The target is a DUF1292 domain-containing protein from Bacteroidota.

Target sequence: MNEVFVKKYWEEEEVLFYIHFQNGTAVAQIEISAEGKLFLSVDGPGDENAMLYDQPLSDLDLEEEDFISKEEFEEVWSEKG

Starting nanobody, numbered sequentially along the chain: EVQLVESGGGLVQAGGSLRLSCVASGIDIAGNVLAWYRQPPGNERDWVATIYDDKTKYADSVKGRFTVSRDNAKNTLYLQMNSLEPEDTATYYCWDYQNRIWGQGTLVTVSS

The two are predicted to dock like this:
Amino acid sequence: MNEVFVKKYWEEEEVLFYIHFQNGTAVAQIEISAEGKLFLSVDGPGDENAMLYDQPLSDLDLEEEDFISKEEFEEVWSEKG
Amino acid sequence: EVQLVESGGGLVQAGGSLRLSCVASGIDIAGNVLAWYRQPPGNERDWVATIYDDKTKYADSVKGRFTVSRDNAKNTLYLQMNSLEPEDTATYYCWDYQNRIWGQGTLVTVSS
């Protein structure tokens, strides 16, 4: 299983995204903004106002700095309440 | 335990310059996504600028006039504001995305 974790700031939305990809498909996502923090996953309940990133990993315009460790992702994910 | 403290605000004439500082204590801001927001009197808090790794991003209304930077050795975020206009009058806040904390704010008043 190919696991990739990214952290990317999206200035148009003023949101810091953490995204977990498995085999190029997003399976978990954290959105941090001035308004709060949101956790999404394929196995979680839906949210009318938010959805997982729906494009393949290869479609993101990523730089080397955007890749993070599993440990970094899971540390933030563990704040899920 | 983590605290952000802004300073450098004040009264300035239109066309003038001001440099704001945001000093962090209790946490290291190196590597974090840091932003400036501002709240004009009677209005909502608006995004101003973000610094993220070696990238900076700016709201259209401040591009070319404001510069965000940081000094990791001093654990400090800066906002250099040039060519100030009365519309820049606001309380300016720093924000750390990873720690999800705000500073207390510093008031900037730009007189015509």

All structures and binding effects described here are computed, not measured.

## Trial 1: Positions 97 and 100

What happens when the binder takes Y97M and R100A together? It is predicted to bind far more weakly, with no reliable pose. Tyr97, in CDR3, hydrogen-bonds to the target's Tyr9 and Glu14 backbone and lies against Leu16, Ile32 and Ser33, while Arg100 touches target Ile32 and Lys37. Losing the tyrosine's ring and hydroxyl is probably costly, but the edits cannot be separated.

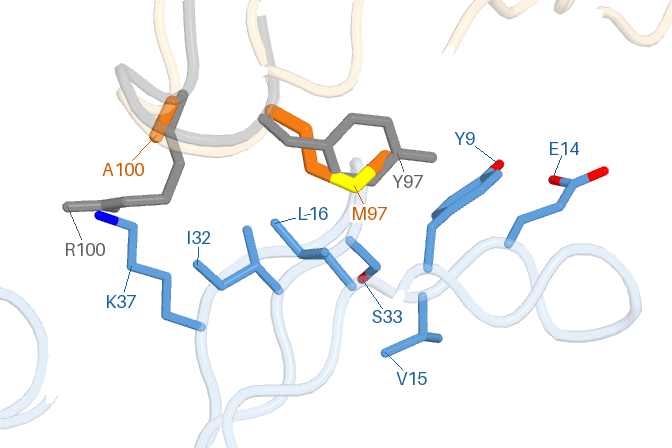
Y97M and R100A near target Tyr9, Glu14, Leu16 and Lys37, with old side chains gray, new ones orange and target residues blue. In every panel, a dashed line is a polar contact in that particular model; a bond that most other predictions lack is treated as absent in the text.

## Trial 2: Position 52

Can CDR2 trade a ring for a positive charge through Y52K? The edit is predicted to be strongly deleterious, and the binder's placement becomes uncertain. Tyr52 rests against target Tyr9, an aromatic contact that this version of the binder may depend on.

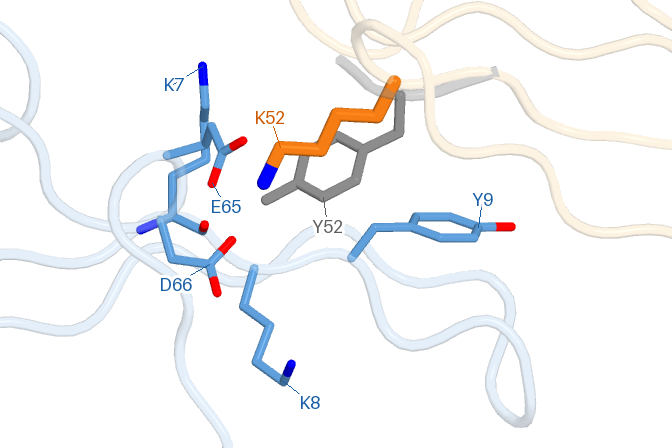
Y52K laid onto the earlier pose, near target Lys7, Tyr9 and Asp66.

## Trial 3: Position 95

How about W95I, in CDR3? Predicted binding is much weaker, and no dependable complex emerges. Trp95 covers the target's Ala34, and isoleucine, though also hydrophobic, may be too small to replace that broad ring.

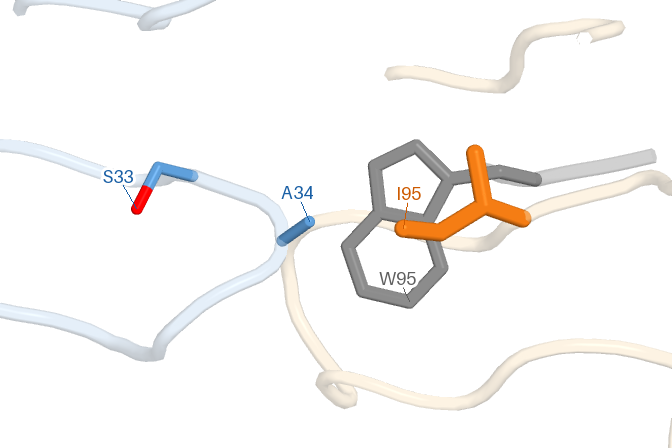
W95I beside target Ser33 and Ala34.

## Trial 4: Position 53

What does removing a CDR2 charge with D53Q do? The variant is predicted to bind more weakly. Asp53 sits near the target's negative Asp66, so a neutral amide should ease repulsion. Yet the pose becomes unreliable, and the contacts do not say why.

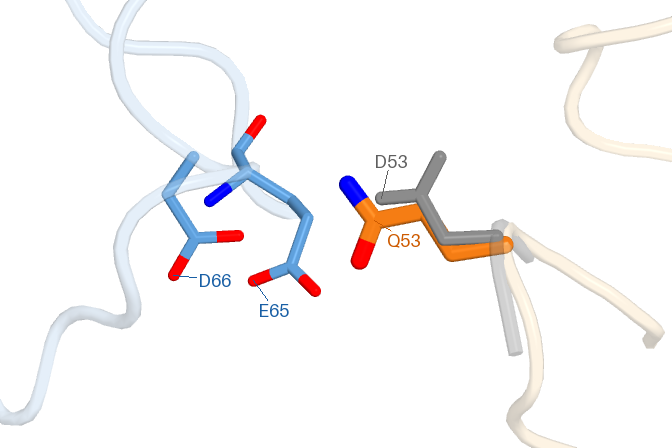
D53Q near target Glu65 and Asp66.

## Trial 5: Positions 57 and 98

And if K57Y comes with Q98E? The pair is predicted to be beneficial and is carried forward. In CDR2, Lys57 formed a salt bridge with target Glu11, whereas Tyr57 lies against both Glu11 and Tyr9. In CDR3, Gln98 touched target Leu16, whereas Glu98 pairs with the positive Lys7. The binder's Tyr52 also meets Lys7, and its Asp53 no longer crowds target Asp66. Either edit, or both, could supply the gain.

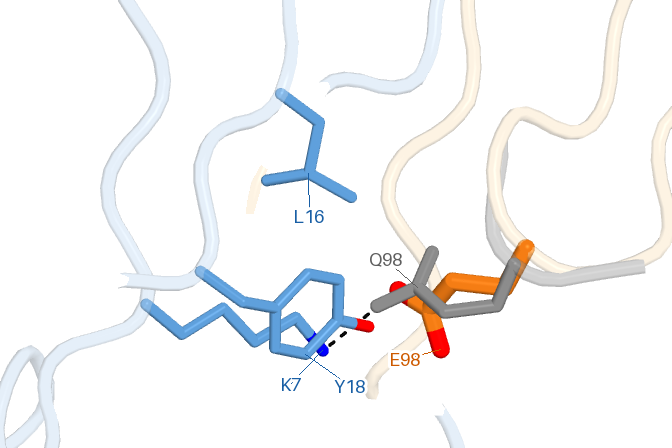
Q98E with target Lys7, Leu16 and Tyr18.

## Trial 6: Position 52

What does a larger ring, Y52W, do to the best design so far? Predicted binding is about the same, so the edit is not kept. Tyr52 now hydrogen-bonds to the backbone of target Lys7. Tryptophan gives up that bond but touches both Lys7 and Lys8, perhaps an even trade.

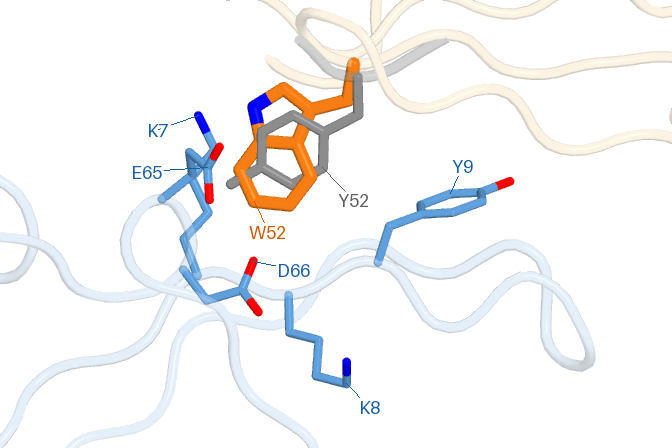
Y52W beside target Lys7, Lys8 and Tyr9.

## Trial 7: Positions 30 and 98

How do A30D and E98N fare together? They are predicted to be deleterious. Binder position 30, in CDR1, has no lasting target contact either way. Neutral Asn98 loses the salt bridge to target Lys7 and only grazes Lys7, Leu16 and Tyr18. That loss is the likelier cause, though it is not isolated, and a new salt bridge from binder Arg100 to target Glu79 does not compensate.

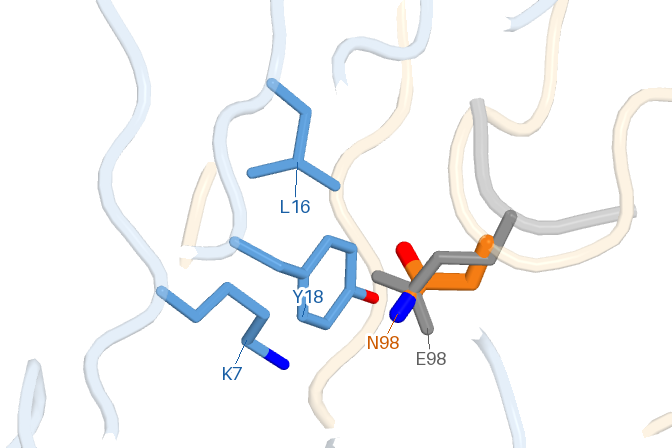
E98N near target Lys7, Leu16 and Tyr18.

## Trial 8: Positions 50 and 97

Suppose the binder gains one tyrosine and loses another, through T50Y and Y97L? It is predicted to bind far more weakly, without a trustworthy pose. Thr50, in CDR2, and Tyr97 both hydrogen-bond to target Tyr9. A ring at 50 may crowd that residue, and leucine at 97 has no hydroxyl to offer, so either could be responsible.

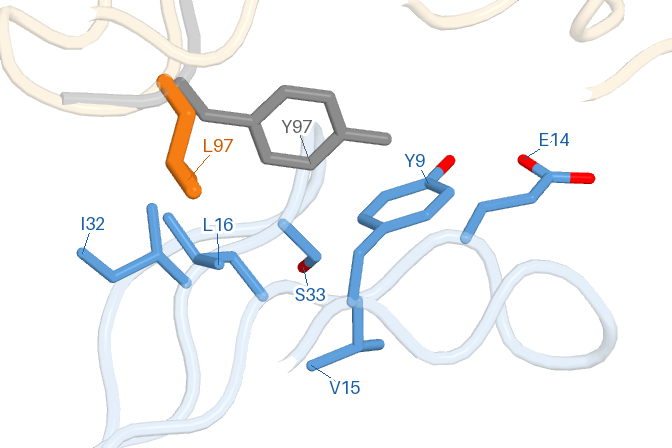
Y97L laid onto the earlier pose, among target Tyr9, Glu14, Leu16 and Ile32.

## Trial 9: Position 31

What comes of adding bulk to CDR1 with G31W? The edit is predicted to be neutral and is set aside. Gly31 just brushes target Lys7, and tryptophan finds no lasting partner. Elsewhere, binder Trp95 gains contact with target Ser33 while binder Val33 loses target Tyr9.

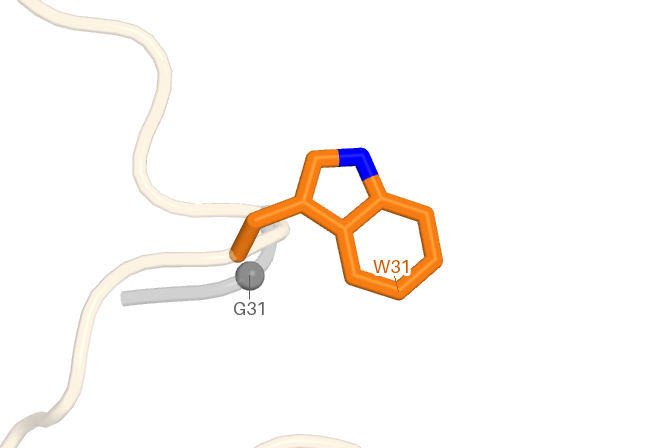
G31W, with no target residue close enough to be drawn.

## Trial 10: Positions 52 and 97

What about Y52W combined with Y97S? The binder is predicted to bind much more weakly, and its position is unresolved. Y52W alone changed little, which points to Y97S. Serine keeps a hydroxyl but probably cannot span target Tyr9, Glu14, Leu16 and Ile32 as the tyrosine does.

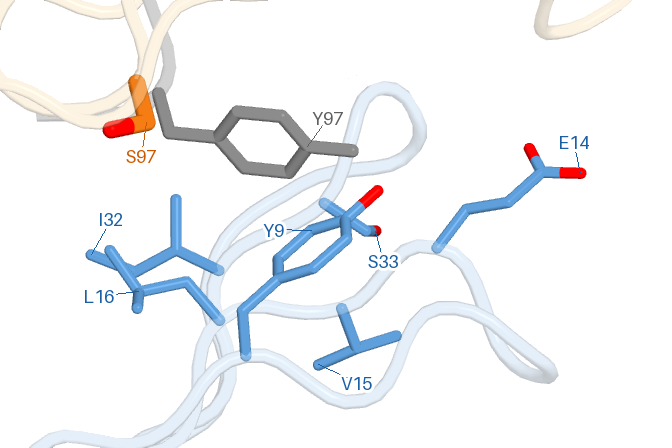
Y97S laid onto the earlier pose, among target Tyr9, Glu14, Leu16 and Ile32.

## Trial 11: Position 52

How does the binder respond to losing a hydroxyl through Y52F? The change is predicted to be neutral, and Tyr52 stays. Phenylalanine drops the hydrogen bond to the target's Lys7 backbone but lies along Lys7, Lys8 and Tyr9, where wider contact may make up the difference.

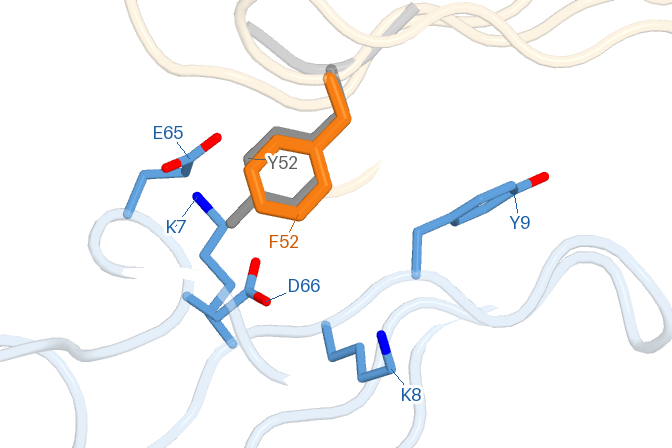
Y52F beside target Lys7, Lys8 and Tyr9.

## Trial 12: Position 52

What does Y52K do with Tyr57 and Glu98 in place? This time the binder is predicted to bind more tightly, and the edit is kept. Lys52 preserves the contact and backbone hydrogen bond with target Lys7 and adds a salt bridge to Asp66. Binder Lys55 gives up its own bridge to Asp66, and Val33 loses target Tyr9.

Why the reversal from trial 2? Possibly Tyr57 now covers target Tyr9, freeing position 52 from that role, though Glu98 may also contribute. An edit's effect can depend on the residues around it.

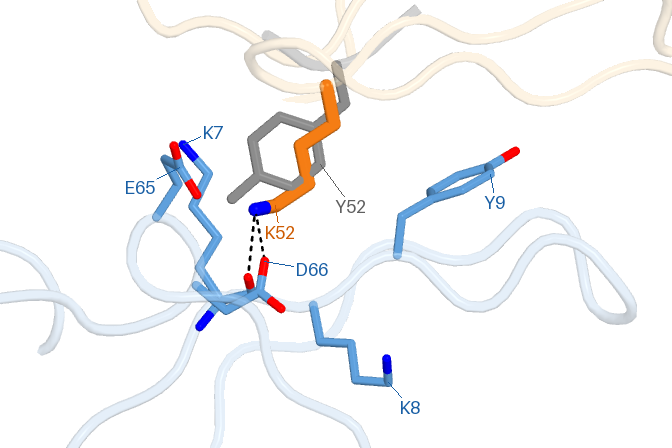
Y52K with target Lys7, Tyr9 and Asp66.

## Trial 13: Position 50

Can aspartate stand in for threonine, as T50D? The edit is predicted to be strongly deleterious. Asp50 still touches and hydrogen-bonds to target Tyr9, but the interface shifts. Binder Val33 trades target Leu16 for Tyr9, Trp47 loses target Glu11, and Lys52 loses its backbone hydrogen bond. Binder Tyr37 gains target Ala34, while Asp53 nears the like-charged target Glu65. An added negative charge may be hard to bury on this acidic surface.

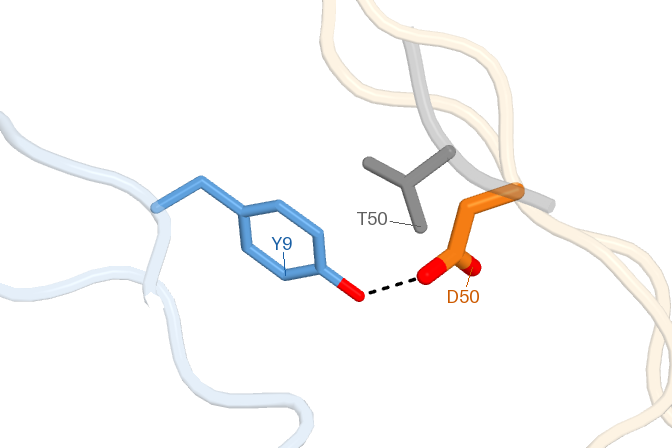
T50D beside target Tyr9.

## Trial 14: Position 50

Is the answer different for T50F? No, predicted binding is again far weaker, now without a credible pose. Phenylalanine cannot make Thr50's hydrogen bond to target Tyr9, and its ring may not fit. Together with T50D, this suggests a need for something small, polar and uncharged.

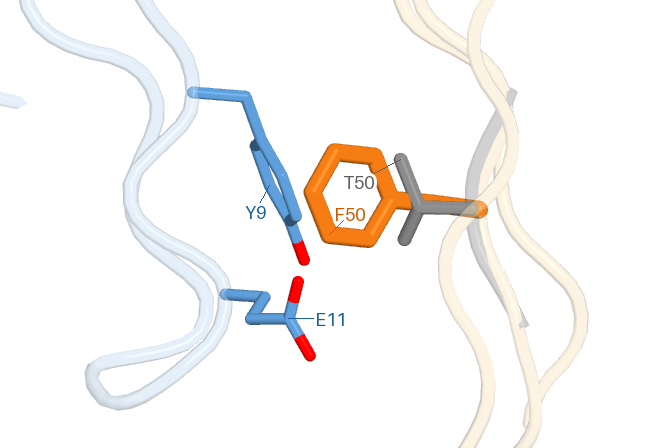
T50F laid onto the earlier pose, near target Tyr9 and Glu11.

## Trial 15: Position 98

What follows from reversing a charge with E98K? The variant is predicted to bind far more weakly and cannot be placed reliably. Glu98's salt bridge to target Lys7 would give way to two positive groups facing each other. This supports the reading of trial 7, that an acid suits this spot.

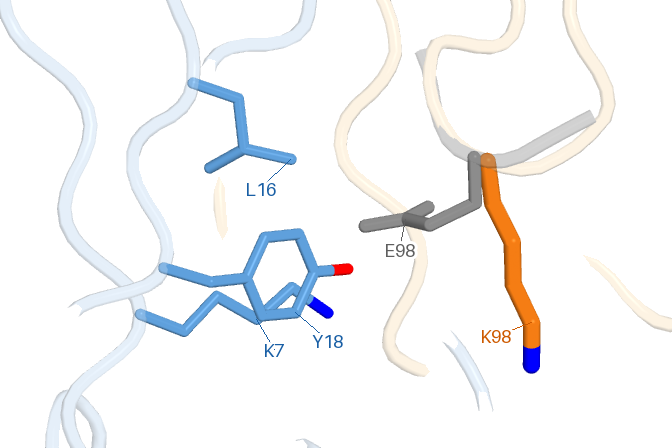
E98K laid onto the earlier pose, near target Lys7, Leu16 and Tyr18.

## Trial 16: Position 56

What does a proline in CDR2, T56P, do? It is predicted to be beneficial and joins the best design so far. Neither threonine nor proline keeps in contact with the target, so contacts do not explain the gain. Proline restricts the backbone and might steady the loop carrying Lys55 and Tyr57.

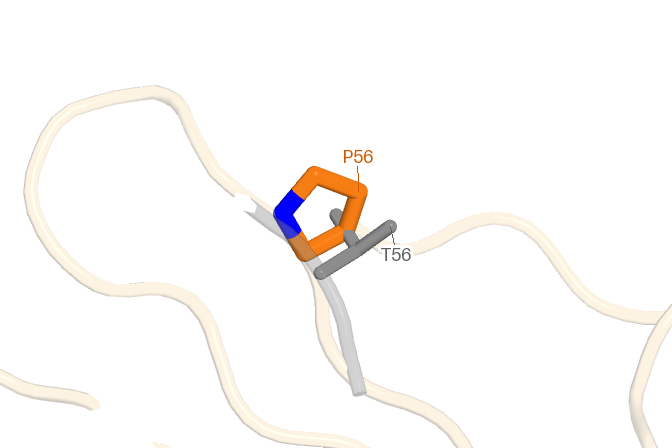
T56P, with no target residue close enough to be drawn.

## Trial 17: Position 53

And removing a side chain altogether, with D53G? Predicted binding hardly changes, so Asp53 remains. It touches target Glu65 while sitting near the like-charged Asp66, and glycine gives up both contact and repulsion. As with D53Q, removing the charge brings no gain.

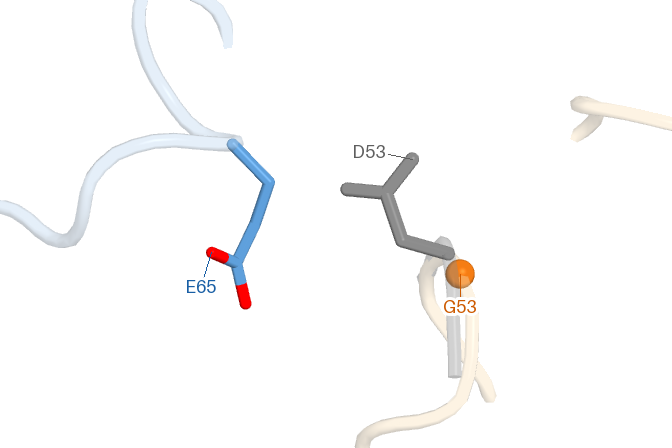
D53G near target Glu65.

## Trial 18: Position 31

How does G31N fare? It is predicted to be neutral and is not adopted. Gly31 now makes a backbone hydrogen bond to target Lys7, which Asn31 does not maintain. Binder Arg100 also loses its contacts with target Ser33 and Gly36 and nears the positive Lys37. The contacts do not explain why these losses cost so little.

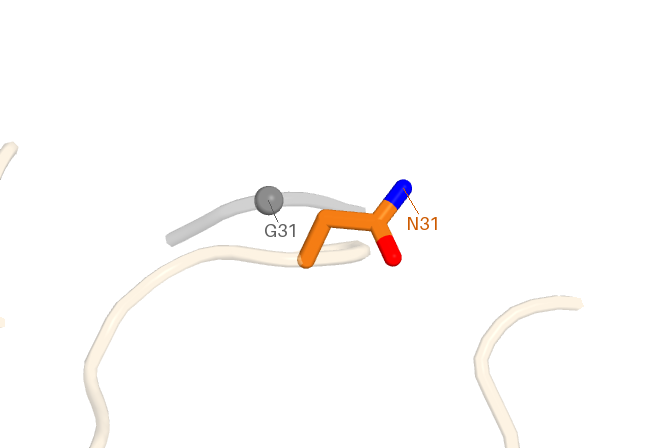
G31N, with no target residue close enough to be drawn.

## What this target wants

The best design overall carries Y52K, T56P, K57Y and Q98E. It is predicted to bind far more tightly than the starting nanobody, with a confidently modelled interface.

Final sequence: EVQLVESGGGLVQAGGSLRLSCVASGIDIAGNVLAWYRQPPGNERDWVATIKDDKPYYADSVKGRFTVSRDNAKNTLYLQMNSLEPEDTATYYCWDYENRIWGQGTLVTVSS

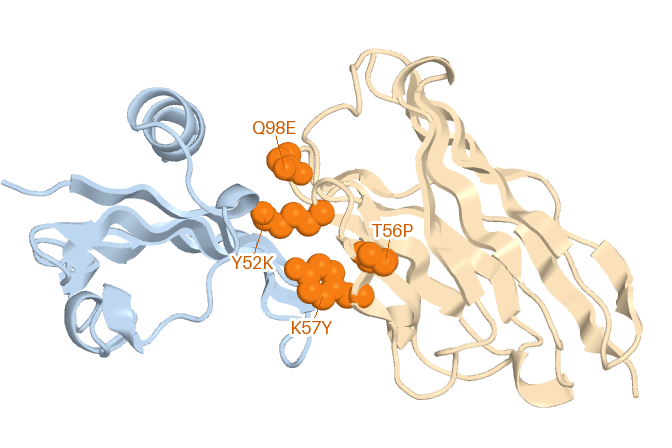
The final complex, with the target pale blue, the binder pale orange and side chains that differ from the start as orange spheres.

The predictions favor surrounding target Tyr9 with a small, uncharged hydrogen-bonding residue at binder position 50 and tyrosines at 57 and 97, although Tyr57 was never tested alone. Tyr97 also reaches the target's hydrophobic Leu16 and Ile32, while Trp95 provides a broad ring over Ala34. Framework Tyr37 and Trp47 meet target Glu14, but their importance is untested.

Around this core, the predictions favor matched charges: glutamate at binder position 98 for target Lys7, and lysine at 52 for target Asp66, provided Tyr57 and Glu98 are present. Rings at 52 are tolerated, proline is preferred to threonine at 56, and position 31 accepts larger residues without gain.

They argue against shrinking the binder's Trp95 or Tyr97, placing a ring or an acid at 50, removing or reversing the charge at 98, and assuming that neutralizing Asp53 must help.